# A nanobody against a HigA antitoxin: design review

The surface the nanobody comes to cover has two parts: an extended, proline-containing segment near the target's N-terminus, and a helical face that mixes acidic and nonpolar side chains. The target is a bacterial addiction module antidote protein of the HigA family.

Target sequence: MSKSSTTMPDNDQLPNPHPGEILLEEFLEPLALSQNALARAIDVPPRRINEIVMGKRAITADTDLRLARYFGMSEGFFLGLQADYDLMQRRRELGEQLERIAPRAA

Starting nanobody: QLQLVESGGGLVQAGGSLRLSCTASGSAFRMGWFRQGPGKEREFVAYIMWLERIKYYADSVKGRFTISRDNAKNTLYLQMNSLKSEDTAVYYCAAIRRFSPSNVVWGKGTRVTVSS

Backbone model:
């Protein structure tokens, strides 16, 4: 049975916010915390925070560990946001190309 | 294993209101509502991030539907106002777990019928 079911919606319809939007809207703004203050608190250049918030820079493991420590989140929380974003973006870009890869019989 | 159970569907007159609920068996990271009307493909309705500040709505429901969640109860809500016959559908709760963004977990659905 193919994965294409007439009753199942395509993942292309789900919103895919960049991790920077999540950092800005779900963390910085509710806490009245500026980007510069965050950068100082986690000992990174302010440009790193700004570029993440603007969607120009990915969250790395280094940034995740610093953010998780500061905000009290589990290690990997922010890195997971980046992975979720990247997978959905790339899946949408590949479209039907993935279907041409035959799964290896396990 | 995450499980989602919807409730609150029923028959309602056009112009009326209805509130849907979806209880998750555990923590869900991103949650939303989809619907499938008669003879139609399942379509996006509304979506909410872990914290309630980031919400998305399909154009067809903006201003009439409100999505919200109560993280203490692992429950997602959809307040539907000013209902139209076009809103008749089976409404599905959906969740995306951490570290599995391609694997959407679906509820069984709850039927909403809007009569004229």
């Amino acid at each position: 049975m193919s994965k294409s079911s007439t009753t199942m919606p395509d993942n292309d319809q789900l919103p895919n916010p960049h991790p920077g939007e999540i950092l800005l809207e779900e963390f910085l703004e509710p806490l009245a915390l500026s980007q510069n203050a965050l950068a100082r608190a986690i000992d990174v250049p302010p440009r790193r925070i700004n570029e993440i918030v603007m969607g120009k820079r990915a969250i790395t493991a280094d940034t995740d560990l610093r953010l998780a420590r500061y905000f009290g989140m589990s290690e990997g929380f922010f890195l997971g946001l980046q992975a979720d974003y990247d997978l959905m973006q790339r899946r949408r870009e590949l479209g039907e190309q993935l279907e041409r890869i035959a799964p290896r019989a396990a | 294993q995450l499980q989602l159970v919807e409730s609150g569907g029923g028959l309602v007159q056009a112009g009326g209101s209805l509130r849907l609920s979806c209880t998750a068996s555990g923590s869900a990271f991103r949650m939303g509502w989809f619907r499938q009307g008669p003879g139609k493909e399942r379509e996006f309705v509304a979506y909410i991030m872990w914290l309630e500040r980031i919400k998305y709505y399909a154009d067809s429901v903006k201003g009439r539907f409100t999505i919200s969640r109560d993280n203490a109860k692992n429950t997602l809500y959809l307040q539907m106002n000013s209902l139209k016959s076009e809103d008749t559908a089976v409404y599905y709760c959906a969740a995306i777990r951490r570290f599995s963004p391609s694997n959407v977990v679906w509820g069984k659905g709850t039927r909403v019928t809007v009569s004229s």

All structures and binding effects here come from a computational model, not from measurement. Residues are numbered sequentially along each chain, without an antibody numbering scheme. Each mutant is built on and compared with the template, meaning the best design so far.

## 1. R53S/S102D

This mutant removes a positive charge from the nanobody's second binding loop, CDR2, and adds a negative one to the third, CDR3. The starting design cannot be placed reliably on the target, so its Arg53 and Ser102 have no known partners.

The pair is predicted to diminish binding and is dropped. Placement stays uncertain, though a more negative binder may be a poor match for the acidic helices.

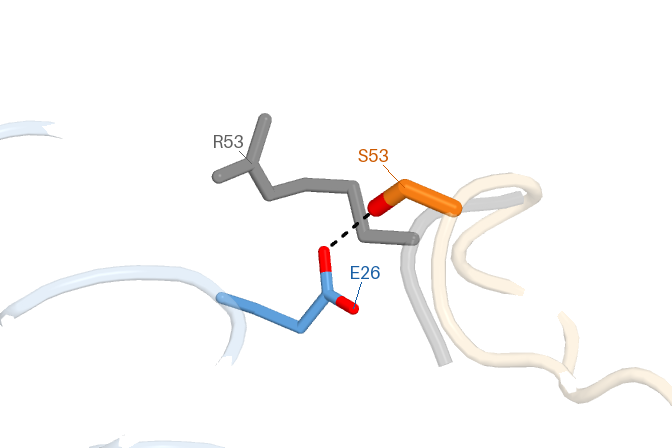
R53S near target Glu26, with the old binder laid onto the new pose, the old side chain in gray, the new one in orange and the target in blue. Here and below, any dashes link polar atoms that lie close in one sampled model; a bond that most other predictions lack is treated as absent in the text.

## 2. Y56M/F99S

Two binder aromatics are replaced, Tyr56 just after CDR2 and Phe99 in CDR3. Neither has contacts that can be assigned.

Predicted binding diminishes, leaving the starting design as the template. The mutant also lacks a dependable pose, so there is no structural explanation.

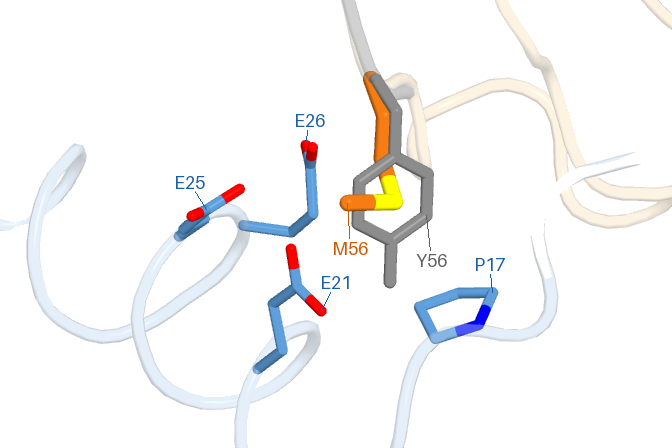
Y56M with target Pro17, Glu21, Glu25 and Glu26, the old binder superposed on the new pose.

## 3. M49R

Binder Met49, early in CDR2 and without defined partners, trades a flexible nonpolar side chain for a charged one.

This mutation is predicted to diminish binding and is not kept. The complex remains unresolved, but the result suggests that adding positive charge is not enough by itself to engage this acidic surface.

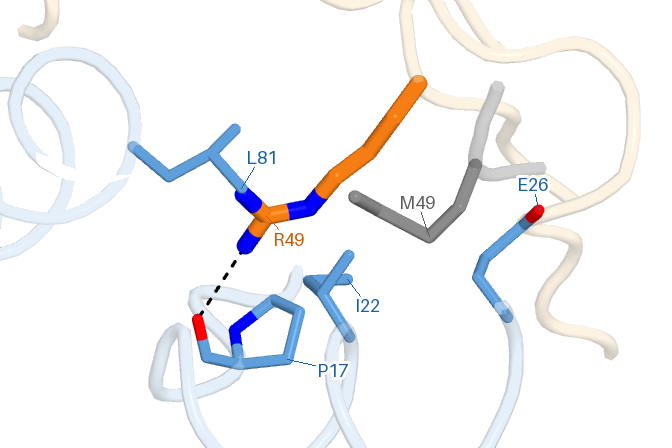
M49R with target Pro17, Ile22, Glu26 and Leu81.

## 4. I54L/F99L

Leucine replaces both Ile54 in CDR2 and Phe99 in CDR3, neither of which has a settled position against the target.

Together they are predicted to boost binding, and the mutant becomes the template. A credible pose now emerges. Binder Leu54 lies against target Glu21, Ile22, Glu25 and Glu26, with its backbone hydrogen-bonded to Glu26, while the backbone of binder Leu99 bonds to target Asp84. Leucine branches farther from the main chain than isoleucine, which may help position 54 fit against the helix, but either mutation could be responsible.

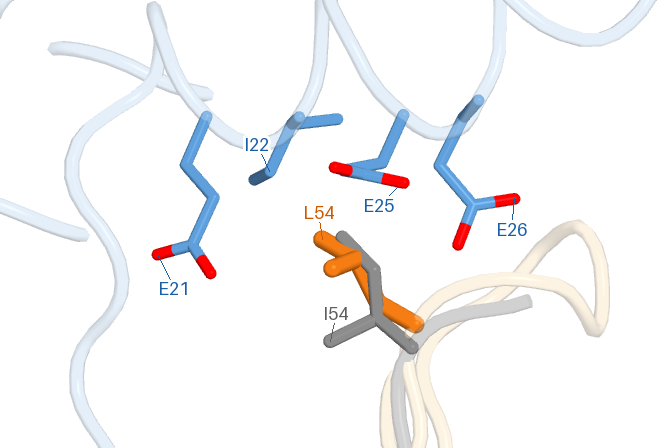
I54L with target Glu21, Ile22, Glu25 and Glu26.

## 5. L51N/L54K

Two CDR2 leucines turn polar. Leu51 touches target Glu26 and Phe27, Leu54 covers target Ile22 and the nearby glutamates, and both make backbone hydrogen bonds to Glu26.

The model predicts sharply diminished binding, so the template stands. The mutant no longer docks convincingly. Lysine might seem suited to glutamates, but their side-chain carbons form a nonpolar surface with target Ile22 and Phe27, and at least one leucine is probably needed to cover it.

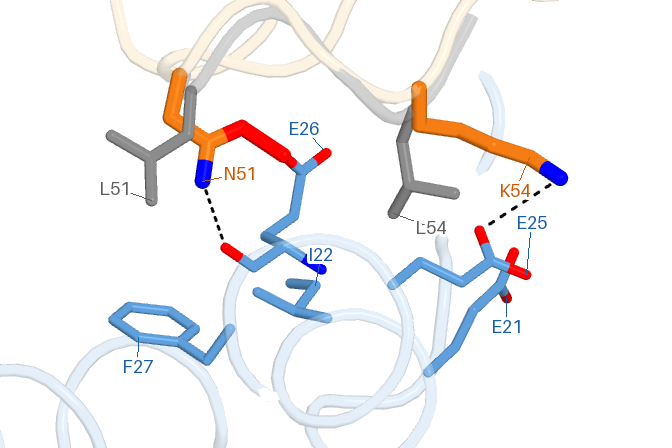
L51N/L54K with target Glu21, Ile22, Glu25, Glu26 and Phe27.

## 6. W50I

Binder Trp50 in CDR2 rests against target Met73 and Phe77. Isoleucine keeps the position hydrophobic but is much smaller.

Predicted binding is essentially unchanged, and the template keeps tryptophan. Ile50 makes no lasting contact with the target, which suggests that the indole's packing contributes little.

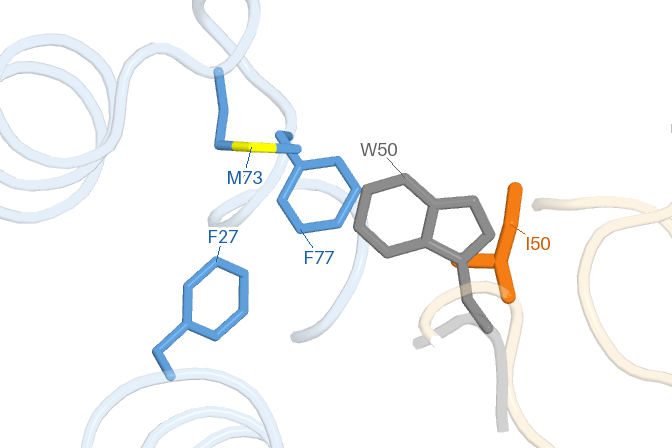
W50I with target Phe27, Met73 and Phe77.

## 7. R53I/L99R

Arginine leaves CDR2 and appears in CDR3. Binder Arg53 hydrogen-bonds to the backbone of target Glu25, touches Pro30 and bonds through its own backbone to Glu26. Binder Leu99 makes the backbone bond to target Asp84.

This combination is predicted to diminish binding severely and is discarded. No reliable pose survives. The cause could be the loss of Arg53's interactions, a charge where position 99 prefers a nonpolar group, or both.

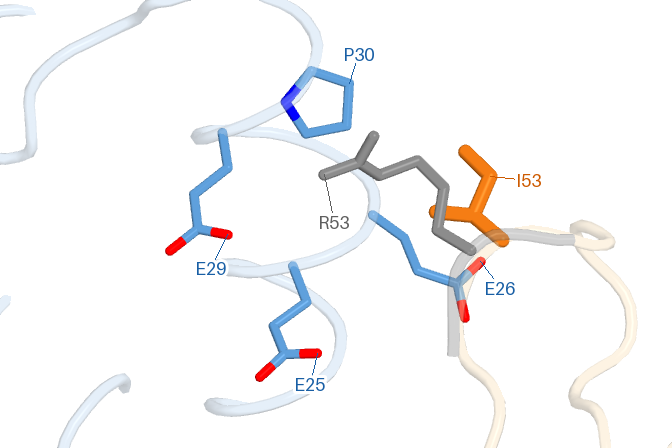
R53I with target Glu25, Glu26, Glu29 and Pro30.

## 8. R53F/V104M

Binder Arg53, which engages target Glu25, Glu26 and Pro30, now becomes aromatic. Val104, late in CDR3 and touching target Leu14, lengthens to methionine.

The pair leaves predicted binding about level, and neither mutation is retained. Binder Phe53 loses the bond to target Glu25, but keeps the backbone bond to Glu26 and lies against Glu26 and Pro30. Binder Met104 reaches target Gln13 as well as Leu14, and new framework contacts form with target Asn11, Asp12 and Pro17. Arginine thus seems replaceable at 53, so mutant 7 may instead reflect isoleucine's shape or L99R.

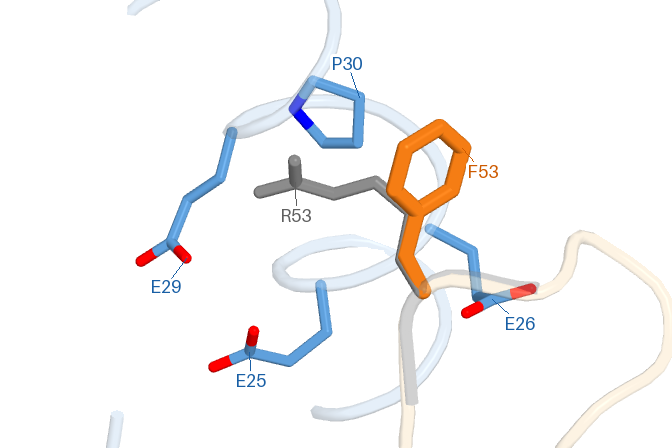
R53F with target Glu25, Glu26, Glu29 and Pro30.

## 9. R97N

Arg97 in CDR3 has no persistent partner on the target. Asparagine is shorter and neutral.

The mutation is predicted to boost binding and joins the template. Asn97 only grazes target Asp84, but the nanobody shifts. Binder Phe29 moves from target Leu81 to Ile22 and Glu26, and binder Arg42 bonds to the backbone of target Ser5. Binder Phe34 and Trp50 release target Leu14 and Met73, respectively. The benefit is probably indirect, arising from this repositioning.

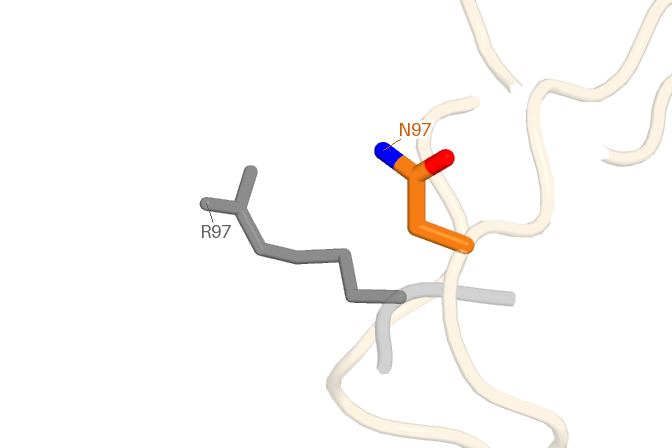
R97N, with no target residue near enough to be drawn.

## 10. S102P/N103G

The CDR3 neighbours Ser102 and Asn103, neither in steady contact with the target, become proline and glycine.

A large boost in binding is predicted, and both mutations are carried forward. The new residues also stay clear of the target. Elsewhere, binder Phe34 regains target Leu14, the backbone of binder Asp59 bonds to target Gln13, and binder Arg42 exchanges its bond to target Ser5 for packing against Pro9. Proline followed by glycine often favors a tight turn, so the pair may shape CDR3 in a way that lets the target's N-terminal segment settle on the framework.

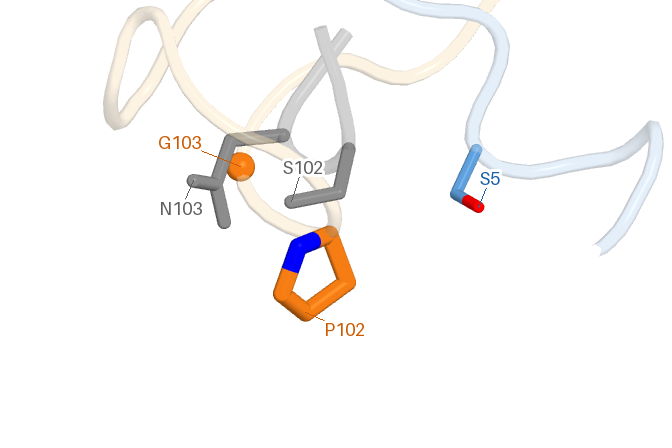
S102P/N103G with target Ser5.

## 11. F29M

Phe29 in CDR1 sits among target Ile22, Glu26, Phe27 and Phe77. Methionine offers a flexible hydrophobic chain in place of the ring.

This single mutation is predicted to diminish binding greatly, and phenylalanine stays. The model can no longer place the nanobody with confidence. Hydrophobicity alone appears insufficient: this partly aromatic patch probably needs a broad, rigid ring.

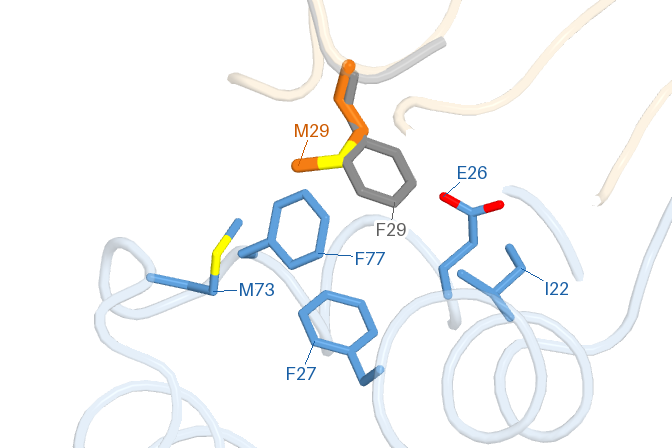
F29M laid onto the earlier design's pose, with target Ile22, Glu26, Phe27, Met73 and Phe77.

## 12. L51A/E52G

Adjacent CDR2 side chains shrink. Leu51 contacts target Glu26 and Pro30 and makes a backbone bond to Glu26, which binder Glu52 merely brushes.

Predicted binding gets a boost, making this the new template. Ala51 preserves the leucine's contacts, and Gly52 adds a backbone bond to target Glu26. Binder Tyr47 also gains packing against target Leu14 and a bond to the Pro15 backbone. Removing an acid beside target Glu26 may relieve repulsion while glycine lets the loop wrap closer, although the two mutations are not separated.

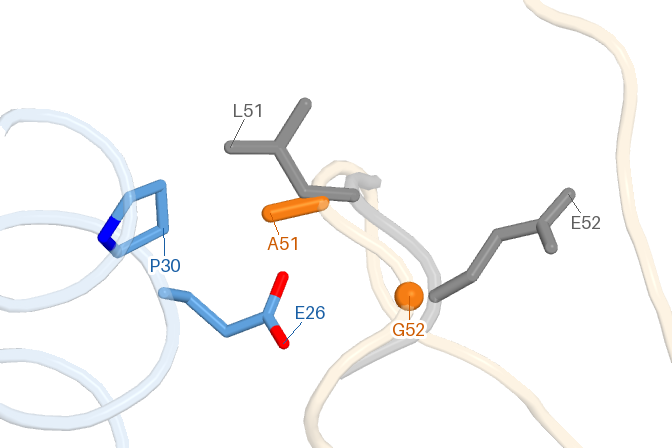
L51A/E52G with target Glu26 and Pro30.

## 13. I96L/L99H

Both mutations fall in CDR3, where Ile96 and Leu99 touch target Met8. Leu99 also lies against target Asp84 and bonds to it through the backbone.

The mutant is predicted to diminish binding and is set aside. Leu96 still meets target Met8, but in a shifted pose His99 only skims target Gly76 and Phe77. Binder Phe34 loses target Met8 and Leu14, and binder Tyr47 loses its bond to target Pro15. Histidine is the likelier cause, since it keeps none of Leu99's contacts.

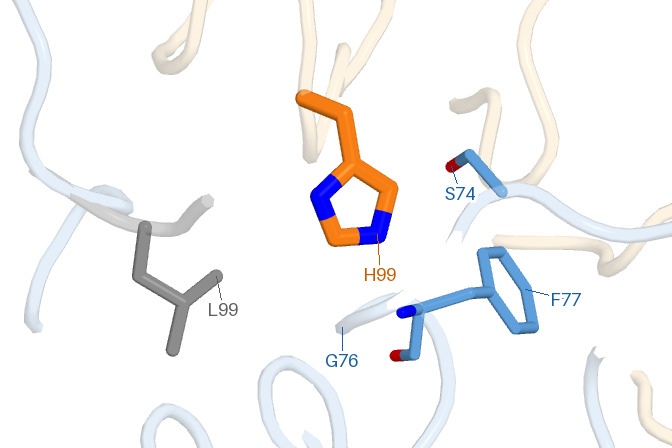
L99H with target Ser74, Gly76 and Phe77, the old binder overlaid on the new pose.

## 14. R98G/P101L

In CDR3, glycine replaces Arg98, which lies over target Gly80 and forms a salt bridge with Asp84. Leucine replaces Pro101, which touches target Thr6 and Thr7.

Little change in binding is predicted, so the template is retained. Gly98 makes only glancing contact, but Leu101 reaches target Gly80, Asp84 and Leu87, and the backbones of binder Ser100 and Leu101 bond to Asp84. Binder Leu99 picks up target Leu14 and Met88 as binder Phe34 lets go of Leu14. The rearranged loop seems to compensate for the missing salt bridge.

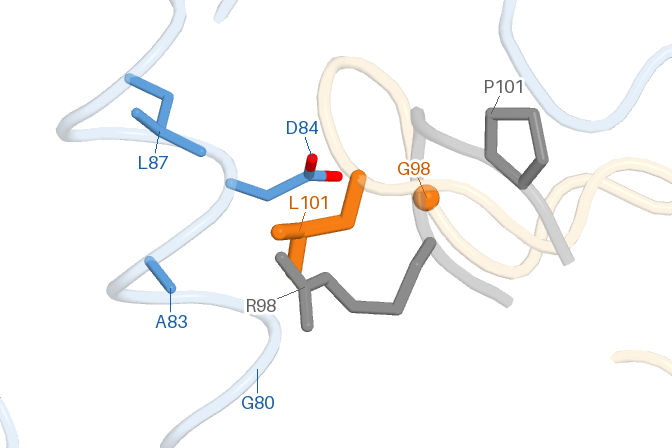
R98G/P101L with target Gly80, Ala83, Asp84 and Leu87, the old binder laid onto the new pose.

## 15. Y47R/L54F

Framework Tyr47, which lies on target Leu14 and Pro15 and bonds to the Pro15 backbone, becomes arginine. Binder Leu54, over target Ile22 and the adjacent glutamates, becomes phenylalanine.

Binding is predicted to diminish steeply, and neither is kept. Arg47 retains the hydrogen bond but not the packing. Phe54 keeps the leucine's contacts and, like binder Met49, gains target Pro17. However, binder Phe34 loses target Leu14, binder Phe44 loses target Pro15, and binder Gly52 no longer bonds to target Glu26. Losing the tyrosine ring may loosen the framework patch, or extra bulk at 54 may displace CDR2.

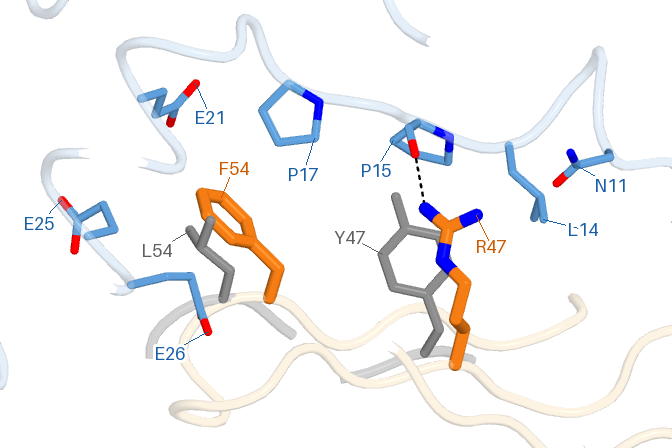
Y47R/L54F with target Asn11, Leu14, Pro15, Pro17, Glu21, Glu25 and Glu26.

## 16. A51G/P101L

Binder Ala51, against target Glu26 and Pro30, loses its methyl group. Binder Pro101, beside target Thr6 and Thr7, again becomes leucine, now with Arg98 present.

The prediction is diminished binding, and the template holds. Gly51 keeps only its backbone bond to target Glu26, and Leu101 finds no stable partner. Binder Leu99 gains target Met88 and binder Ser100 bonds to target Asp84, but binder Arg30 loses its salt bridge to Asp84 and binder Phe29 slips off target Glu26 and Phe27. The methyl may help seat CDR2, though P101L could also be costly in this context.

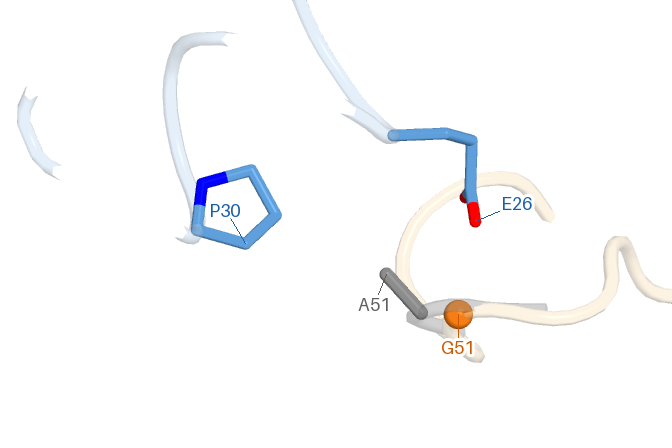
A51G with target Glu26 and Pro30.

## The best design

Mutant 12 is the best overall, carrying L51A/E52G/I54L/R97N/F99L/S102P/N103G. It is predicted to bind far better than the starting nanobody, with a confidently modelled interface.

Final sequence: QLQLVESGGGLVQAGGSLRLSCTASGSAFRMGWFRQGPGKEREFVAYIMWAGRLKYYADSVKGRFTISRDNAKNTLYLQMNSLKSEDTAVYYCAAINRLSPPGVVWGKGTRVTVSS

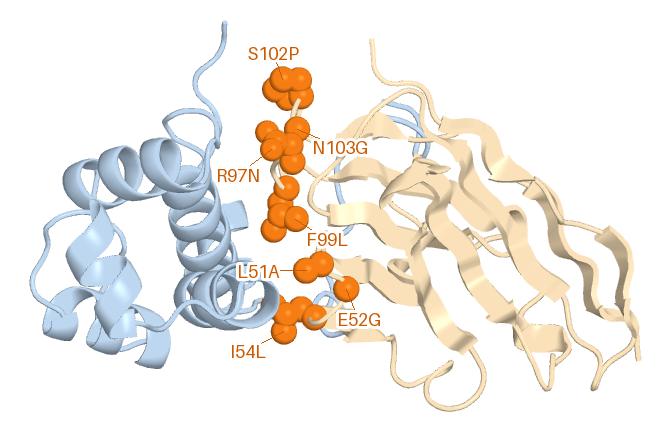
The whole final complex, with the target in pale blue, the binder in pale orange and side chains that differ from the start as orange spheres.

## What this target wants from a binder

On the helical face, the predictions favor an aromatic ring at binder position 29, against target Ile22, Phe27 and Phe77. They also favor a CDR2 whose backbone, from 50 to 54, hydrogen-bonds to target Glu26, with alanine at 51, glycine at 52 and leucine at 54. Positions 50 and 53 tolerate some side-chain change.

In CDR3, the preferred arrangement has Leu99 between target Met8 and Asp84, a neutral Asn97, and Pro102 and Gly103, which probably shape the loop. Binder Arg30 and Arg98 pair with target Asp84, although the loss of Arg98 can be offset. The framework aromatics Phe34, Phe44, Tyr47 and Trp106 provide a nonpolar bed for target Met8, Pro9, Leu14 and Pro15.

The predictions disfavor methionine at binder position 29 and, in the starting design, arginine at 49. On the less certain evidence of paired mutations, they also disfavor polar or charged residues at 99, lysine or phenylalanine at 54, asparagine or glycine at 51, and arginine at 47. Although this surface is acidic, they favor close nonpolar packing and backbone hydrogen bonds to its carboxylates over added positive charge.